Substitutions in a nanobody against translation initiation factor SUI1

The starting design was a 126-residue nanobody set against a mostly helical face of translation initiation factor SUI1 from Pseudanabaena. Nothing was assayed: all structures and effects on binding came from a model.

Target sequence: MTKNRVVYREFGTPEEDDADNNVVDLPPQQQNIRIQATRRGRGGKTVTEVTGFQTTPENLNKLTKQLKNQCGAGGTAKDQAIEIQGDCAQKILQILLSLGYKAKVSGGK

Starting nanobody: QVQLQESGGGLVAAGGSLRLSCAASGNIDNIIAMGWYRQAPGKERELVASITILDTTTYADSVKGRFTISRDNAKNTVYLAMASLKPEDTAVYYCAANEIAALVPSRGDERFWQYWGQGTQVTVSS

Residues are numbered sequentially along each chain, without an antibody numbering scheme. In CDR1, Asn30 hydrogen-bonded to target Asn69, and Ile32 lay against target Gln66, Ser98 and Leu99. In CDR2, Thr52 met target Leu99, Ile53 met target Gln66, Leu54 met target Asn59 and Tyr101, and Thr56 met target Pro28. The binder's Asp55 formed a salt bridge with target Lys62, which also lay near the like charge of framework Arg71. In CDR3, Ile100, Pro105 and Phe112 rested on the target's Gln70, Leu97 and Ser98, respectively. Each step altered the baseline, the best design up to that point.

Step 1. N30F and I32F, both in CDR1, made a far poorer predicted binder. The model could not place the variant reliably. Phenylalanine cannot supply the side-chain hydrogen bond that binder Asn30 had made to target Asn69, and a ring at 32 may have been too bulky beside target Gln66, Ser98 and Leu99.

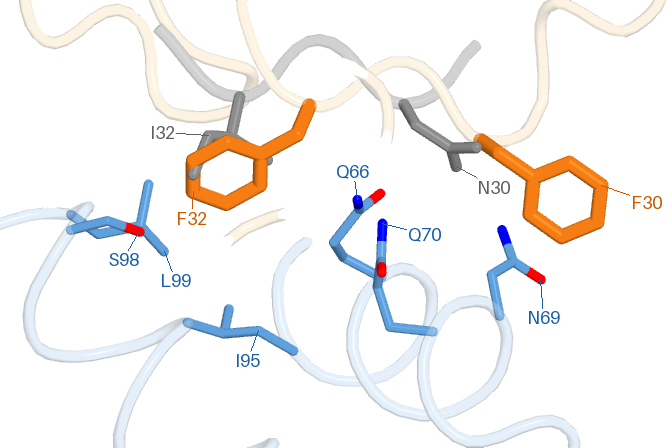
N30F and I32F near target Gln66, Asn69, Gln70 and Leu99, with old side chains in gray, new ones in orange and target residues in blue. Dashes in these pictures mark polar contacts in a single prediction; the description keeps to bonds found in a majority of the models.

Step 2. With I32L in CDR1 and L54S in CDR2, predicted binding was much weaker. No dependable pose emerged. Leucine preserved the size and nonpolar character of binder Ile32, whereas serine removed most of the side chain that had met target Asn59 and Tyr101. That loss was the likelier cause, although the pair did not separate the two.

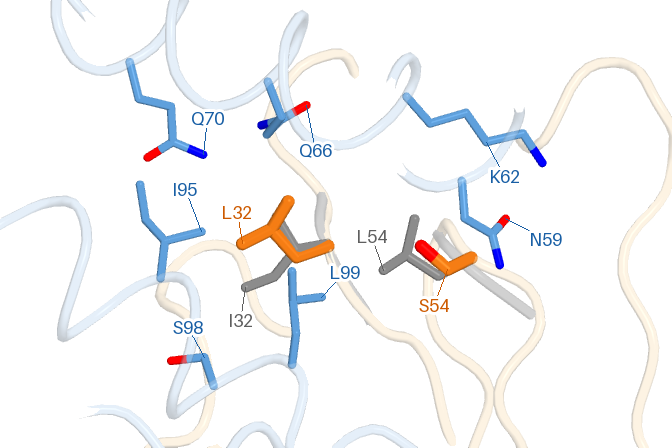
I32L and L54S, laid onto the earlier design's pose, near target Asn59, Lys62, Gln66 and Leu99.

Step 3. L54F in CDR2 with R107L in CDR3 came out far behind in the prediction. The binding geometry became uncertain. A rigid ring may have fitted poorly where binder Leu54 had met target Asn59 and Tyr101. Binder Arg107 had made no steady target contact, but losing its charge could also have mattered.

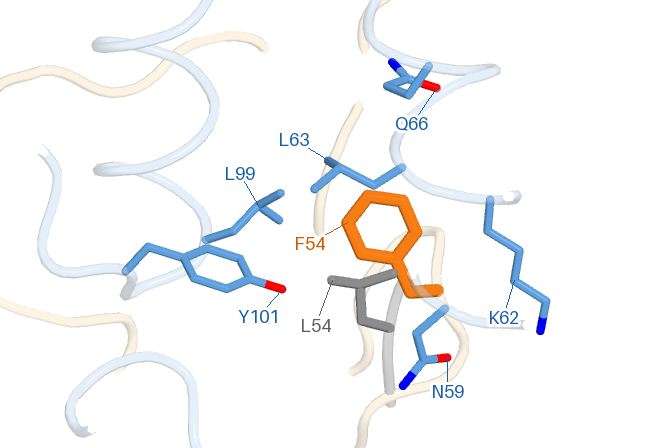
L54F near target Asn59, Lys62, Leu63 and Tyr101.

Step 4. The variant carrying I32V and R107F was expected to be a much weaker binder. It had no trustworthy placement on the target. Valine shortened the CDR1 side chain that had reached target Gln66, Ser98 and Leu99, while phenylalanine replaced a charged CDR3 residue with a hydrophobic ring. Either change could have been responsible.

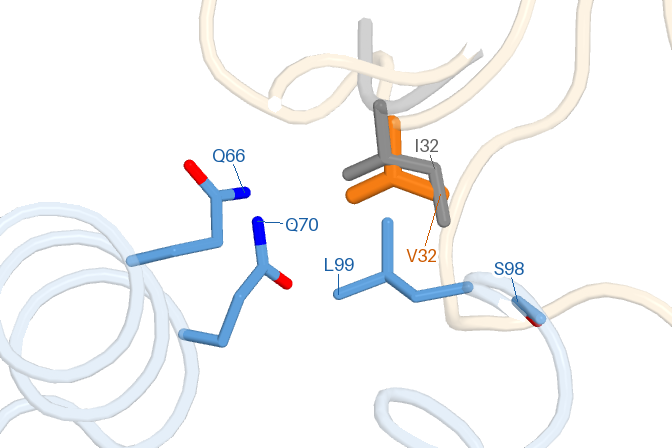
I32V near target Gln66, Gln70, Ser98 and Leu99.

Step 5. I53M and L54I, neighbours in CDR2, left predicted binding about the same. Binder Met53 kept the contact with target Gln66 and also reached Lys62 and Leu99. Binder Ile54 kept target Asn59 and Tyr101 and added Leu63. These nonpolar replacements appeared to fit, but broader contact brought no net gain, and the baseline stood.

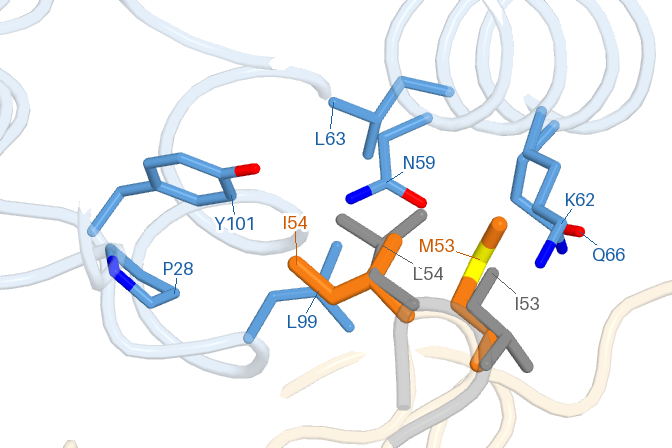
I53M and L54I near target Asn59, Lys62, Leu63, Gln66, Leu99 and Tyr101.

Step 6. D29N in CDR1 and L54Q in CDR2 gave a far poorer predicted binder. The model settled on no convincing complex. Binder Asp29 had only grazed target Gln66, so suspicion fell more on position 54, where a long polar side chain may have been a poor substitute for leucine against target Asn59 and Tyr101.

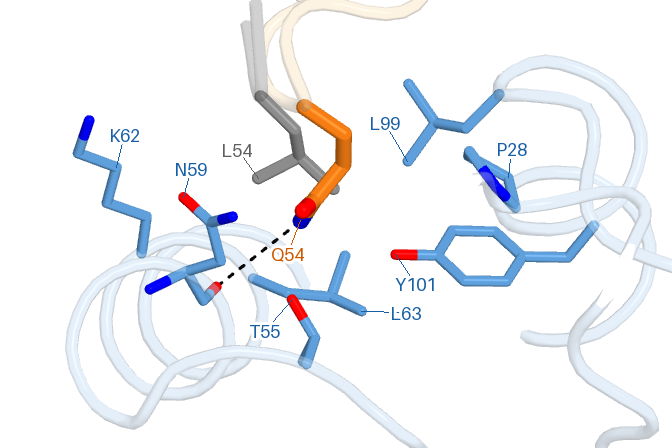
L54Q near target Asn59, Lys62, Leu63 and Tyr101.

Step 7. N30L and L54T came out level with the baseline in the prediction and were not kept. Binder Leu30 gave up the hydrogen bond to target Asn69 but lay against Asn69 and Gln70, with backbone hydrogen bonds to Gln66 and Gln70. Binder Thr54 retained target Asn59 and exchanged Tyr101 for Leu63. Target Gln70 also gained a backbone hydrogen bond with binder Glu99 and lost contact with binder Ile100. Gains and losses may have balanced, and threonine's branched, partly nonpolar side chain seemed acceptable at 54.

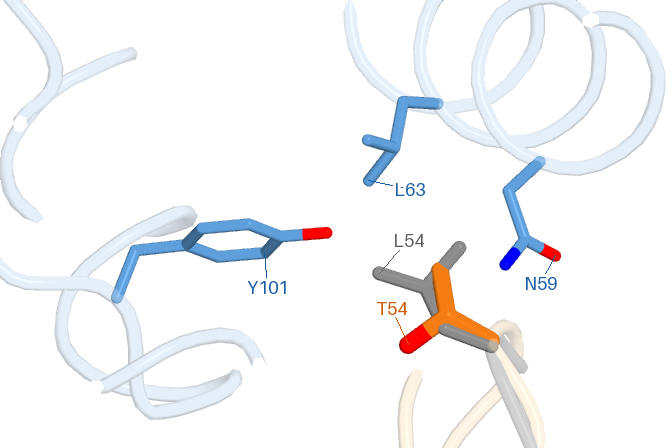
L54T near target Asn59, Leu63 and Tyr101, with the old binder laid onto the new pose.

Step 8. With I100P alone, in CDR3, predicted binding was much stronger. Binder Ile100 had rested on target Gln70, whereas Pro100 sat against Gln94, Ile95 and Ser98 in another helical stretch of the target. Proline offers a compact nonpolar ring and restricts the backbone, so it may have both fitted this surface and held the loop in a suitable shape. This variant became the baseline.

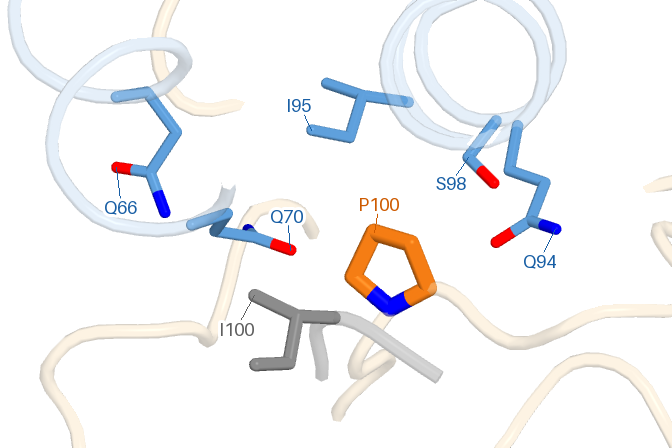
I100P near target Gln70, Gln94, Ile95 and Ser98.

Step 9. F112V, also in CDR3, came out far behind in the prediction. Binder Phe112 had lain against target Ser98, but the shorter valine made no lasting target contact. Binder Pro100 also lost target Ser98 and met Gln70. The aromatic ring therefore seemed to cover the target surface and perhaps to support the rest of the loop.

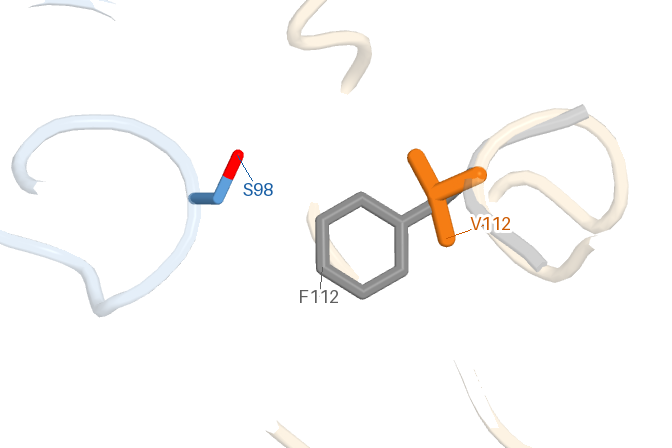
F112V beside target Ser98.

Step 10. I32L combined with I53M made a better predicted binder. In CDR1, Leu32 kept target Gln66 and exchanged Ser98 and Leu99 for Ile95, a suitable hydrophobic partner. In CDR2, the longer, flexible Met53 added target Lys62 to Gln66, plausibly lying along the nonpolar part of the lysine. Binder Pro100 lost contact with target Ser98. Neither substitution could be credited alone, and both entered the baseline. This also strengthened the suspicion that serine had caused the trouble in step 2.

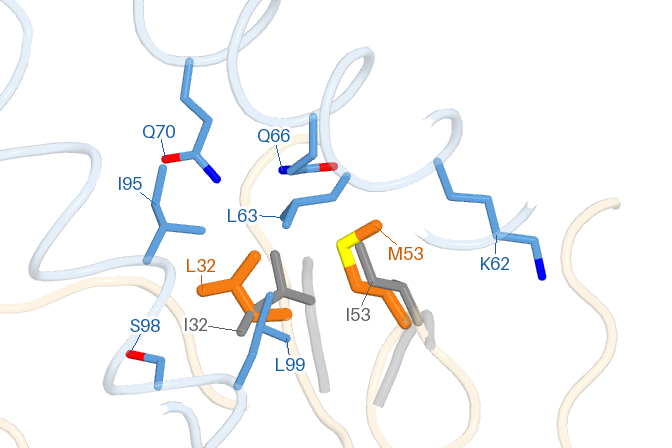
I32L and I53M near target Lys62, Gln66, Ile95 and Leu99.

Step 11. After L54R and D55M in CDR2, the nanobody was expected to be a much weaker binder. Its position on the target was no longer well defined. Binder Leu54 had by then been lying against target Lys62 and Tyr101, and binder Asp55 had paired with that lysine. Adding a positive charge while removing a negative one probably made the loop unsuited to Lys62.

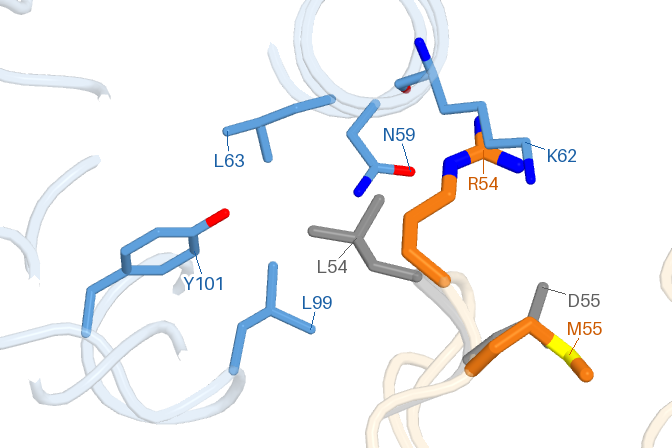
L54R and D55M, laid onto the earlier design's pose, near target Asn59, Lys62 and Tyr101.

Step 12. M53F in CDR2 and N98R in CDR3 made little difference to predicted binding. Binder Phe53 added target Leu63 and Leu99 to Lys62 and Gln66. Binder Arg98 lay against target Ser98 and hydrogen-bonded to it, where asparagine had only brushed it. Binder Asn30 gained a hydrogen bond to target Gln70, but the salt bridge from binder Asp55 disappeared. There seemed to be room for both larger side chains, without net benefit, and neither was kept.

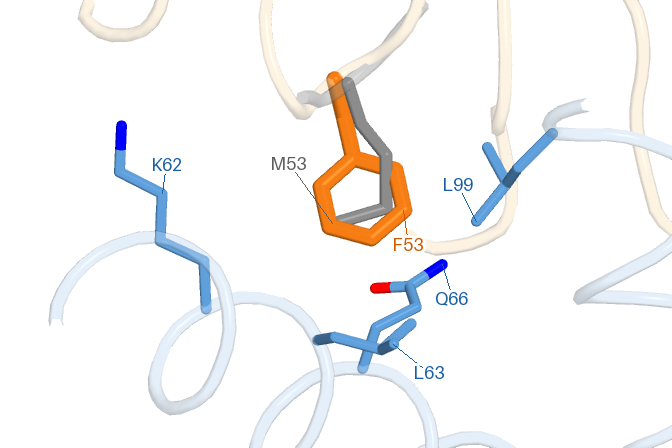
M53F near target Lys62, Leu63, Gln66 and Leu99.

Step 13. Predicted binding was essentially unchanged by D29S in CDR1. Binder Ser29 made the same backbone hydrogen bond to target Gln66 that Asp29 made in the baseline, suggesting that the negative charge mattered little. Binder Val104 gained contact with target Gln94, but the baseline retained aspartate.

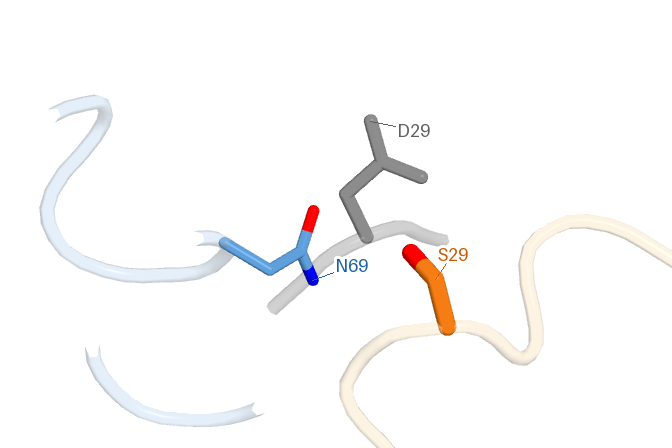
D29S near target Asn69.

Step 14. N30K and A33V, both in CDR1, came out ahead in the prediction. Binder Lys30 kept the contact that Asn30 had with target Gln70 and added a backbone hydrogen bond to it. Binder Val33 lightly touched target Ser98 and Leu99, where alanine had made no steady contact. In CDR3, Val104 met target Gln94, and Arg107 hydrogen-bonded to the backbone of target Ser98. The salt bridge between binder Asp55 and target Lys62 was lost. The gain may have reflected better seating across both loops, and the two substitutions were carried forward together.

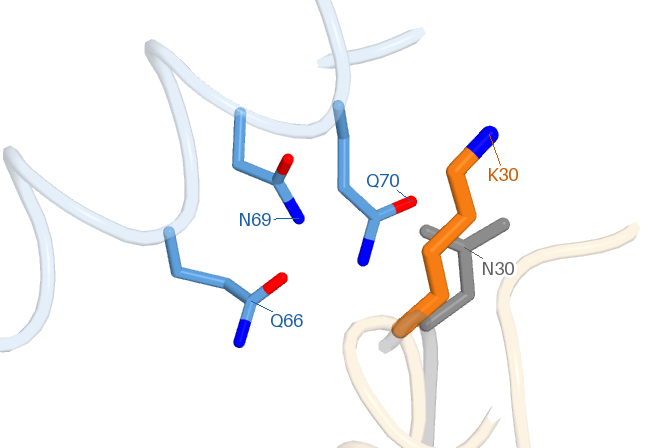
N30K near target Gln66, Asn69 and Gln70.

Step 15. L54I, now on its own, gave neither a better nor a poorer predicted binder. Isoleucine kept the CDR2 contacts with target Asn59, Lys62 and Tyr101 and added Leu63. The site appeared to accept either branched nonpolar side chain, and leucine stayed in the baseline.

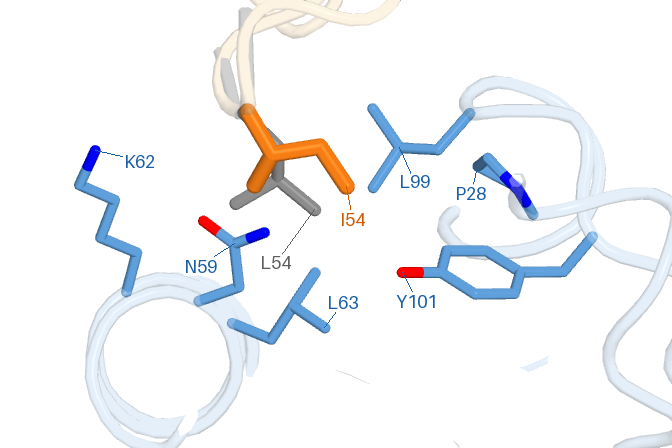
L54I near target Asn59, Lys62, Leu63 and Tyr101.

Step 16. For L32F in CDR1 with N98E in CDR3, predicted binding was far weaker. No credible pose remained. As in step 1, a ring may have crowded position 32, where leucine had met target Gln66 and Ile95. Glutamate also introduced a charge where binder Asn98 had skimmed target Ser98, so the cause remained ambiguous.

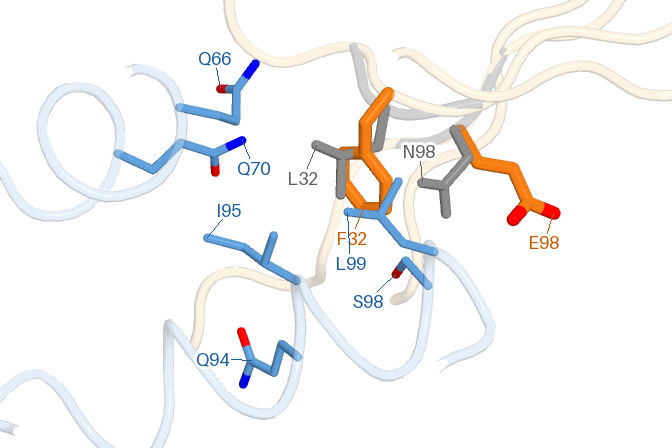
L32F and N98E, laid onto the earlier design's pose, near target Gln66, Ile95, Ser98 and Leu99.

The best design overall came from step 14 and carried N30K, I32L, A33V, I53M and I100P. It had a confidently modelled interface and was a far better predicted binder than the start.

Final nanobody: QVQLQESGGGLVAAGGSLRLSCAASGNIDKILVMGWYRQAPGKERELVASITMLDTTTYADSVKGRFTISRDNAKNTVYLAMASLKPEDTAVYYCAANEPAALVPSRGDERFWQYWGQGTQVTVSS

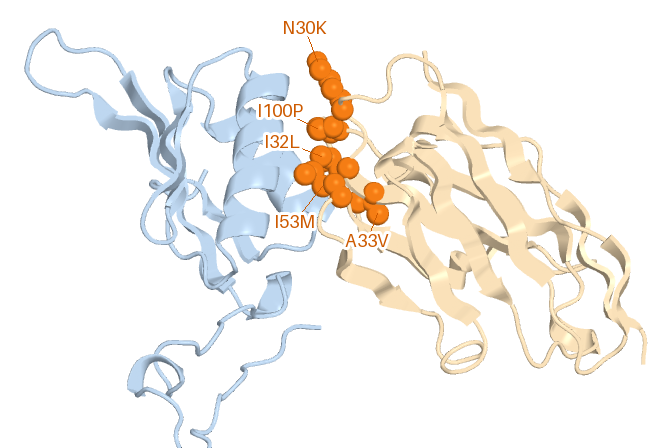
The final complex, with the target pale blue, the binder pale orange and the side chains that differ from the start as orange spheres.

The predictions favored a binder that covered two helical stretches of the target, around Lys62 to Gln70 and Gln94 to Leu99, with well-sized nonpolar side chains and backbone hydrogen bonds. In CDR3, the clearest preferences were proline at 100, against target Gln70 and Ile95, and the large ring of Phe112 over target Ser98. Binder Val104 covered target Gln94, Leu97 and Ser98, while Arg107 hydrogen-bonded to the backbone of target Ser98 and Leu99.

In CDR1, the favored design had leucine at 32 against target Gln66 and Ile95, with lysine at 30 and valine at 33, although each arrived in a pair. Position 29 accepted aspartate or serine. In CDR2, methionine or phenylalanine at 53 suited target Lys62 and Gln66, and position 54 accepted leucine, isoleucine or threonine beside target Asn59. The salt bridge from binder Asp55 was dispensable.

The predictions argued most directly against shrinking binder Phe112 to valine. With less certainty, because the changes were paired, they disfavored phenylalanine or valine at 32, serine, glutamine, phenylalanine or arginine at 54, glutamate at 98, hydrophobic replacements for Arg107, and a more positive CDR2 beside target Lys62. Extra contacts alone often left predicted binding unchanged.